# Substitutions in a minibinder against a Bacteroidota hydroxylase-domain protein

The target is an aspartyl/asparaginyl beta-hydroxylase domain-containing protein from Bacteroidota.

Target sequence: MNTAALEKSPYLKSIVDQFSQYTTVNLVRLLFLAPLSVVKEHTDPTLALEEEKSMIRLTIPIDNNEGVEFFLNDSLVPMKVGECWYLRLSDPHRIANNGSTNRINLTIDIIPNDNIIGIINDSMLS

Starting binder sequence: MREYADEDDDFFFIRGNGRNRADNAVRLSRDPEAQARARDEAREARRDYADEEAGSLYLILLYSPFSDYDEDDARADVKRLRSLVDR

The two are predicted to dock like this:
């Protein structure tokens, strides 16, 4: 179900529509983290690929700044705007926005399929 | 049963730079031209659909698989996420 916000956002809608042709899309959200804010370290256990009915949460930075830091397993993940990332969010992660502007991510939850898992696995091997 | 996706889809496949240091963070695609349009639309959505209780972390729902997912469910999700935010 598209929300009113999505219906008024034709480019974001086109992204969701493209994923929907590719797999089953679950929740799609925009996440805004204000300047000088920290998301404390936590896990999301339901996003483990090992879980029987797991979901993949794809992360797409759409507005960023040099002060934004994402740590996964205590390692900085060098995400840049316009990139689509798989992140194992069942592992410990934290976020800091040390900049002066909002950090905006688009997240797309999808049902795993063989093609998506294949892409993730192939990317890991390089 | 058929495969759900074709390798020729809109994804720009970009290999990670060997194993990522986290082993579990993988860049799947890059589309730098998407940046400005997506950003402008997200900023407009923030202005038009921000929850009155928006704080250091704010969420806008764009899509849900359930027809009965409503504003109360969205607020509960935001409240949970906000409990993780430190200022």
């Amino acid at each position: 179900m598209n929300t009113a916000a999505l219906e008024k956002s034709p480019y974001l809608k086109s992204i969701v529509d493209q994923f929907s042709q590719y797999t089953t899309v679950n929740l799609v959200r925009l996440l805004f983290l204000a300047p000088l804010s920290v998301v404390k370290e936590h896990t999301d256990p339901t996003l483990a690929l090992e879980e029987e009915k797991s979901m993949i949460r794809l992360t797409i930075p759409i507005d960023n700044n040099e002060g934004v830091e994402f740590f996964l397993n205590d390692s900085l993940v060098p995400m840049k705007v316009g990139e689509c990332w798989y992140l194992r969010l069942s592992d410990p992660h934290r976020i800091a926005n040390n900049g002066s502007t909002n950090r905006i991510n688009l997240t797309i939850d999808i049902i795993p399929n063989d093609n998506i898992i294949g892409i993730i696995n192939d990317s890991m091997l390089s | 049963m058929r495969e759900y996706a074709d390798e020729d889809d809109d994804f720009f496949f970009i290999r990670g730079n060997g194993r990522n240091r986290a082993d579990n963070a993988v860049r799947l695609s890059r589309d730098p031209e998407a940046q400005a349009r997506a950003r402008d639309e997200a900023r407009e959505a923030r202005r038009d659909y921000a929850d009155e209780e928006a704080g250091s972390l704010y969420l806008i729902l764009l899509y849900s698989p359930f027809s009965d997912y409503d504003e109360d469910d969205a607020r509960a999700d935001v409240k949970r996420l906000r409990s993780l935010v430190d200022r």

All structures and binding outcomes here are computed predictions, and none is measured.

## p.Glu3Arg

Reversing the charge at binder loop position 3 leaves predicted binding unchanged. Neither side chain makes steady contact with the target. Elsewhere, binder Arg30 loses its salt bridge to target Glu83 at no apparent cost, and the starting design remains the current lead.

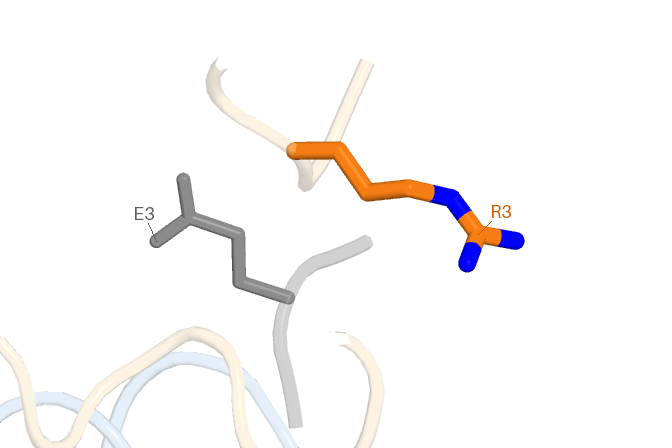
Close-up of p.Glu3Arg, with the old side chain gray and the new one orange; target residues, blue in these views, are too distant to appear. Throughout, dashed lines are the polar contacts of just the one model drawn; the text goes by what most predictions agree on, which may be fewer bonds.

## p.Phe11Tyr

Adding a hydroxyl to this binder loop residue is predicted to be harmless. Phe11 only grazes target Tyr22, and the tyrosine finds no lasting partner, so little seems to be at stake. The candidate is set aside.

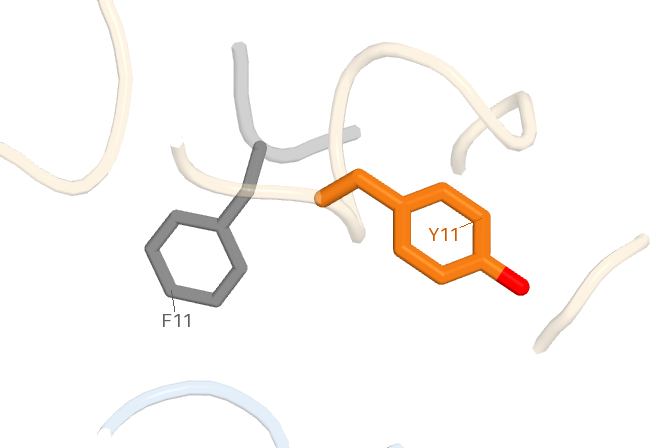
Close-up of p.Phe11Tyr, with no target residue near enough to draw.

## p.Ile60Trp

With tryptophan at position 60 of its strand, the binder is predicted to bind far worse. Ile60 pairs its backbone with target Leu30 and rests its side chain against target Phe32. The candidate has no reliable pose, but the indole is plausibly too bulky for this spot. Isoleucine stays.

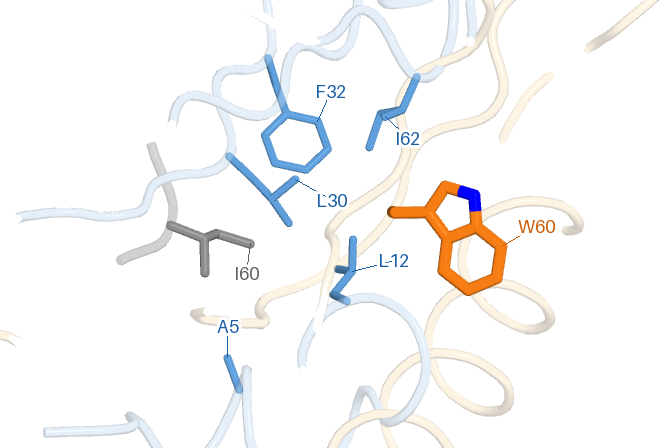
p.Ile60Trp overlaid on the earlier pose, near target Leu30, Phe32 and Ile62.

## p.Leu61Ile

Predicted binding is unchanged by this swap of isomers in the binder strand. Ile61 loses the leucine's packing against target Thr3 and Arg29 but keeps the backbone hydrogen bond to Thr3, suggesting that the packing is dispensable. The current lead stands.

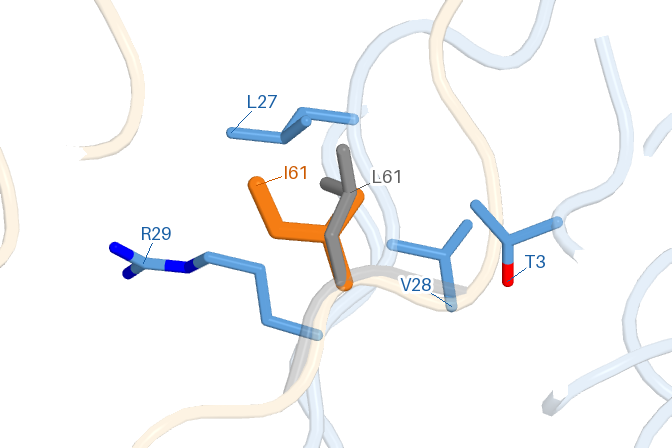
p.Leu61Ile beside target Thr3 and Arg29.

## p.Arg21Gln

Removing this binder loop charge is expected to leave affinity about the same. Arg21 brushes target Ser75, and the glutamine brushes target Pro78 instead. Neither is much of a contact, and the substitution is not kept.

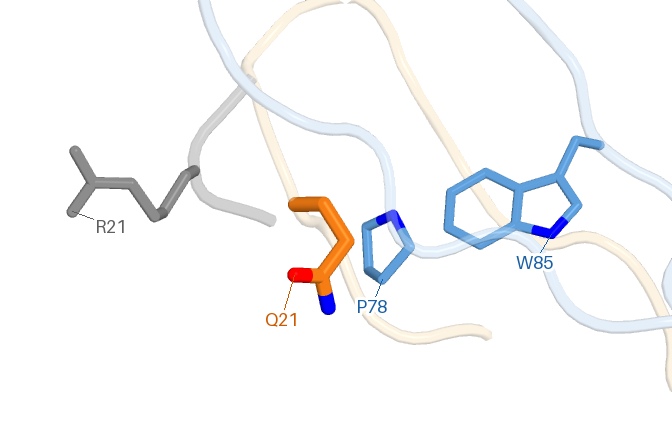
p.Arg21Gln near target Pro78 and Trp85.

## p.Ile60Lys

Lysine at binder strand position 60 is predicted to weaken binding severely, and the candidate is dropped. Its placement is uncertain. The isoleucine sits by target Leu30 and Phe32, hydrophobic neighbors that would probably compensate poorly for burying a charge.

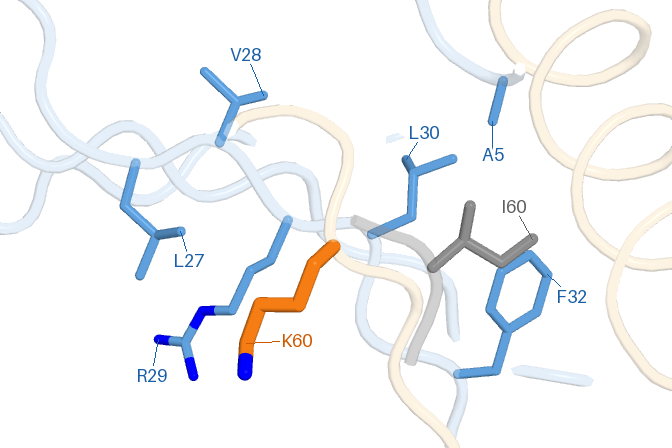
p.Ile60Lys among target Ala5, Leu30 and Phe32.

## p.Tyr58Arg + p.Ser64Asp + p.Arg80Ile

This combination is predicted to bind worse and is not carried forward. In the current lead, strand residue Tyr58 pairs with and packs against target Phe32, loop residue Ser64 forms a backbone bond with target Met1, and Arg80 in the second helix just reaches target Asp44. The candidate cannot be placed with confidence, and no substitution can be blamed individually.

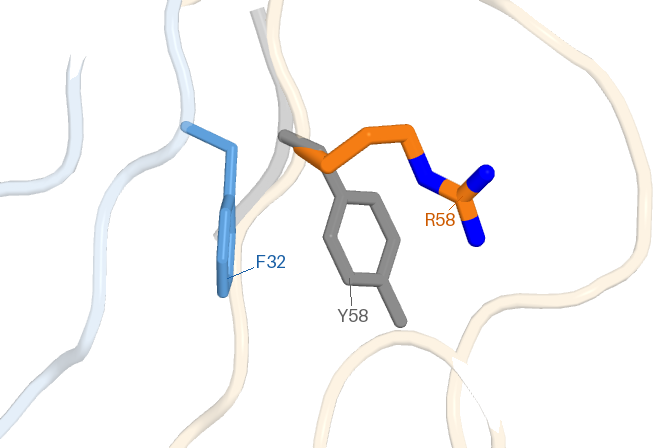
p.Tyr58Arg beside target Phe32.

## p.Arg37Lys

Exchanging basic residues in the binder's first helix makes no difference to predicted binding. Lysine lies against target Tyr11 as arginine does, presumably because either aliphatic stem can cover the ring. Arg37 is retained.

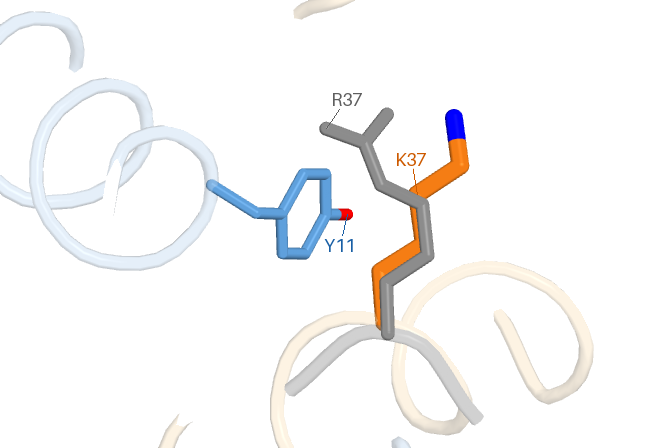
p.Arg37Lys against target Tyr11.

## p.Ala38Lys + p.Glu41Pro + p.Arg80Lys

Together, these helix substitutions are expected to reduce affinity, and all are discarded. Binder Ala38 fits against target Tyr11 and Ile62, while Glu41 lies along target Ser9 to Leu12 and hydrogen-bonds to the backbone of Tyr11 and Leu12. Binder Arg80 is marginal to the interface. No dependable pose emerges; lysine might crowd the alanine's site and proline might disrupt the helix, but their effects are not separated.

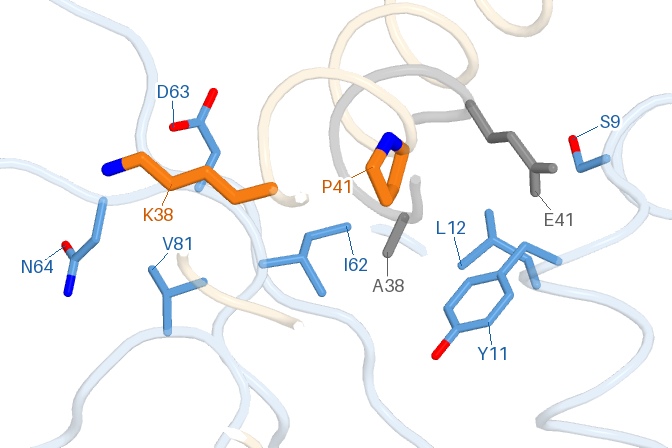
p.Ala38Lys and p.Glu41Pro overlaid on the earlier pose, near target Tyr11, Leu12 and Ile62.

## p.Leu59Arg

Predicted binding is sharply reduced with arginine at binder strand position 59. The leucine packs against target Arg29 and Leu31. The new contacts are uncertain, but repulsion from target Arg29 is a reasonable explanation. The current lead is unchanged.

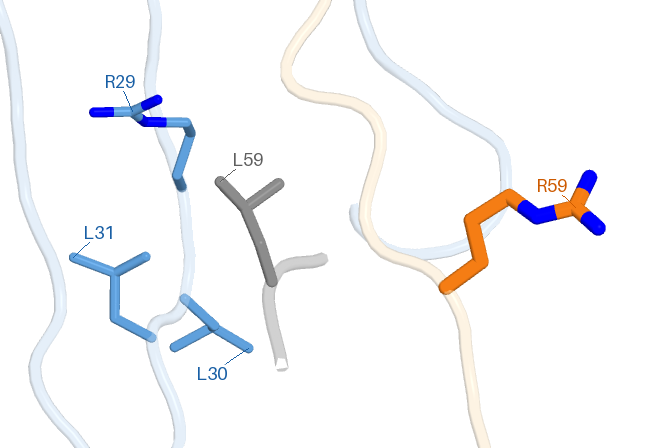
p.Leu59Arg overlaid on the earlier pose, beside target Arg29 and Leu31.

## p.Ser56Pro

Proline in the loop just before the binder strand is predicted to strengthen binding, and this candidate becomes the current lead. The serine's hydrogen bond to target Ser37 goes, while the backbone bond to target Ala34 survives. Binder Tyr69 gains packing on target Leu27, but it also does so in several neutral candidates. Proline may instead help by stiffening the entry to the strand.

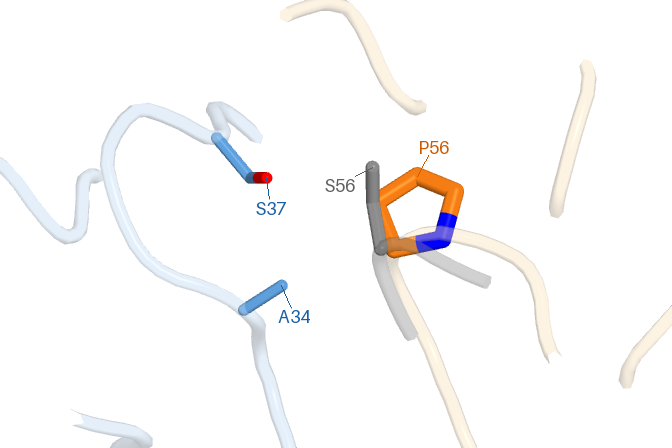
p.Ser56Pro beside target Ala34 and Ser37.

## p.Gln35Pro

Proline early in the binder's first helix is predicted to be harmless. It packs against target Val81 and Gly82 just as the glutamine does, and a helix's first turn often accommodates proline. With no gain, Gln35 stays.

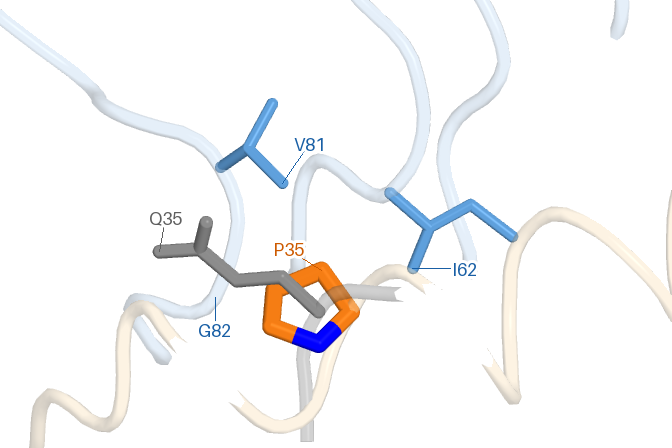
p.Gln35Pro against target Val81 and Gly82.

## p.Arg30Ser

Shortening this binder loop residue leaves predicted binding unchanged. Arg30 forms a salt bridge with target Glu83, whereas serine only skims Gly82 and Glu83. The bridge seems to contribute little, perhaps because water competes for both charges. The substitution is not adopted.

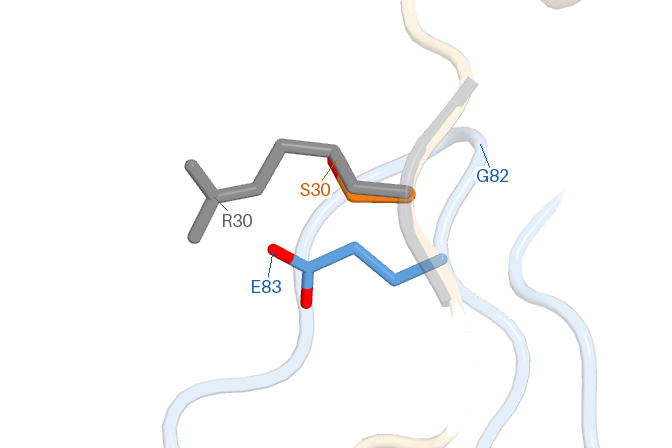
p.Arg30Ser near target Gly82 and Glu83.

## p.Tyr58Val

Valine at binder strand position 58 is expected to enhance affinity, giving a new current lead. It preserves both the backbone pairing and the packing with target Phe32, so an aromatic ring appears unnecessary, and valine's preference for strands may help.

The pose also shifts. Binder Phe12 and Ile14 gain packing on target Phe19 and Ile120, respectively, while binder Asn24 leaves target Arg88 and Asp91. The benefit therefore need not be local.

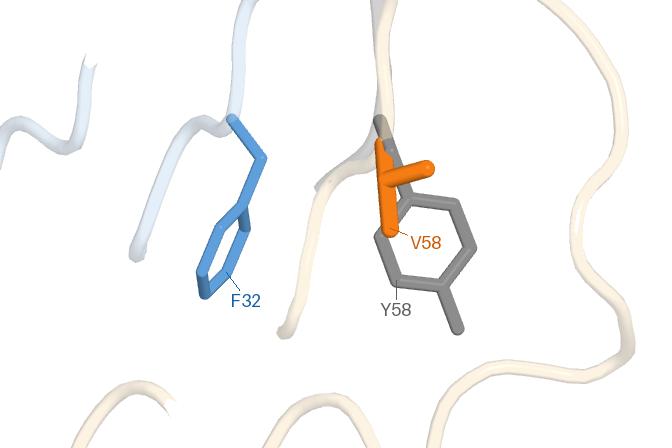
p.Tyr58Val against target Phe32.

## p.Ala25Val

This larger binder loop residue is predicted to bind about as well as alanine. Ala25 packs on target Glu83 and Trp85, but valine holds no steady contact, suggesting that this packing is not essential. The current lead stays.

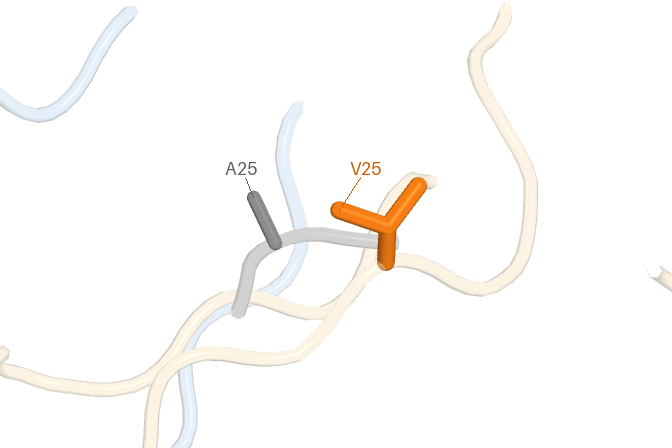
Close-up of p.Ala25Val, with no target residue in drawing range.

## p.Leu28Ile + p.Leu59Glu + p.Ile60Val

Predicted binding is improved, and all three substitutions pass into the current lead. In the binder loop, Leu28 packs against target Ile15, Ile60 and Cys84 and bonds to the Gly82 backbone, whereas Ile28 makes only glancing contact. In the binder strand, Glu59 keeps the leucine's packing on target Arg29 and adds a salt bridge to it, along with packing on target Leu31. Val60 retains the backbone pairing with target Leu30 and moves its packing from Phe32 to Leu30. Elsewhere, binder Asp77 gains a salt bridge to target Arg57.

Charge complementarity at position 59 would fit the predicted harm from arginine there, but no candidate isolates the glutamate.

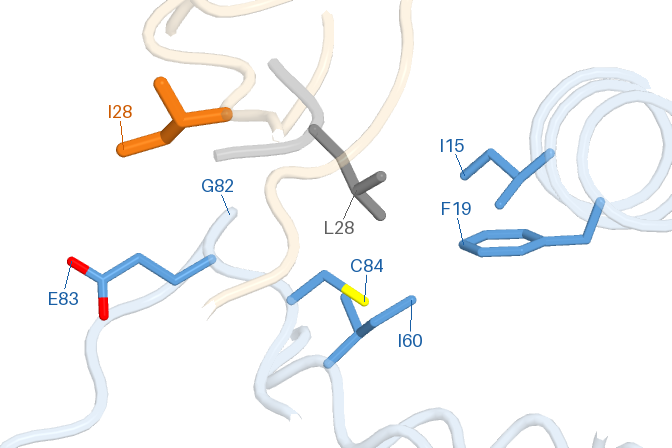
p.Leu28Ile near target Ile15, Ile60, Gly82 and Cys84.

## p.Asn24Ala

Alanine at binder loop position 24 is predicted to be harmful, so Asn24 stays. Packing on target Ser123 gives way to a backbone bond with target Tyr86, and binder Leu81 loses contact with target His42. The lost packing may outweigh the new bond, although the contacts do not settle this.

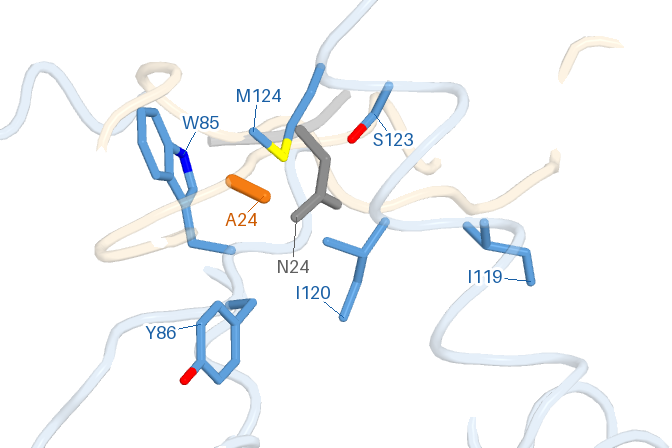
p.Asn24Ala near target Tyr86 and Ser123.

## p.Arg46Ile

With isoleucine at position 46 of the first helix, the binder is predicted to bind worse, and the candidate is dropped. Both side chains pack on target Phe32, so the local contacts explain little. Binder Gln35 loses its hold on target Val81, and binder Leu57 on target Leu31, though packing is gained elsewhere. A beta-branched residue may suit this helix less well.

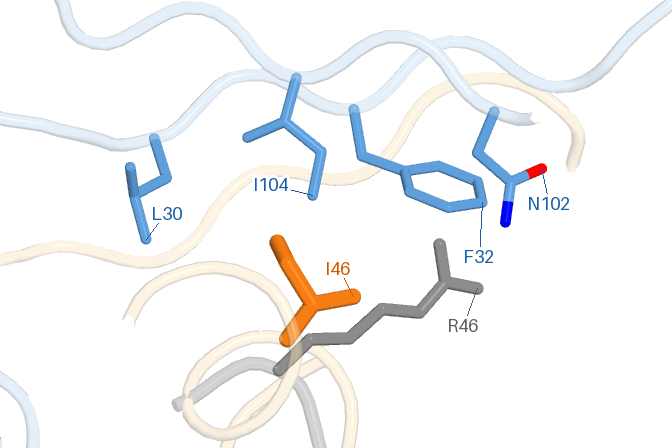
p.Arg46Ile near target Leu30, Phe32 and Ile104.

## p.Phe11Glu + p.Asn24Ala + p.Pro65Tyr

These binder loop substitutions are predicted to weaken binding greatly and are not kept. Glu11 loses the phenylalanine's faint contact with target Gln18. Ala24 trades target Ser123 for Leu72 and Arg88, while Tyr65 keeps the proline's packing on target Asn26, adds a backbone bond to it and reaches target Thr24. The pose shifts, and binder Glu59 loses its salt bridge to target Arg29. Alanine at 24 is unfavorable alone, but the larger predicted loss cannot be assigned to one substitution.

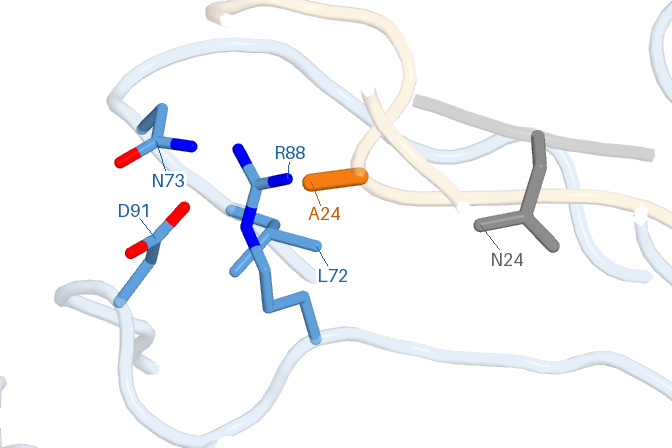
p.Asn24Ala near target Leu72, Asn73, Arg88 and Asp91.

## The final design

The best design carries p.Leu28Ile + p.Ser56Pro + p.Tyr58Val + p.Leu59Glu + p.Ile60Val. It has a confidently modelled interface and is predicted to bind far better than the starting binder.

Final sequence: MREYADEDDDFFFIRGNGRNRADNAVRISRDPEAQARARDEAREARRDYADEEAGPLVEVLLYSPFSDYDEDDARADVKRLRSLVDR

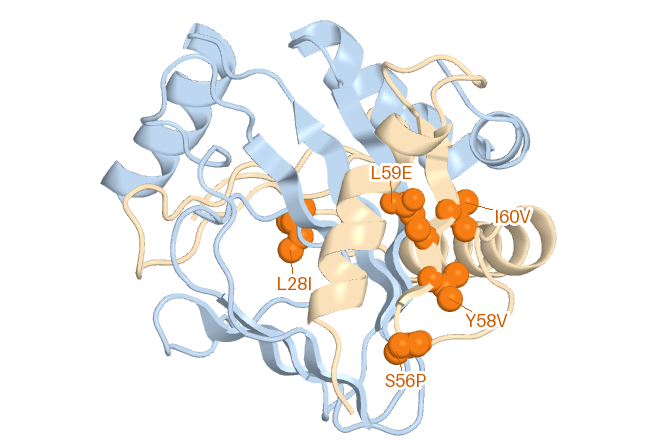
The final complex, with the target pale blue, the binder pale orange and the substituted side chains as orange spheres.

## What this target wants from a binder

The predictions favor a binder strand, residues 57 to 63, paired backbone to backbone with target Val28, Leu30 and Phe32. They favor proline just before it at 56, compact hydrophobic side chains at 58 and 60 and, less certainly, an acid at 59 facing target Arg29. Binder Leu62 and Tyr63, never varied, pack against the target's N-terminal residues and Val28.

The binder's first helix supplies another face, with small Ala38 against target Tyr11 and Ile62, Glu41 bonding to the backbone of target Tyr11 and Leu12, and a long arginine at 46 on target Phe32. Asparagine is preferred to alanine at binder position 24, while the substitutions tried singly at 3, 11, 21, 25, 30, 35, 37 and 61 make little predicted difference.

Above all, the predictions argue against tryptophan or lysine at binder position 60, and against arginine at 59, where it would face the target's own positive charge.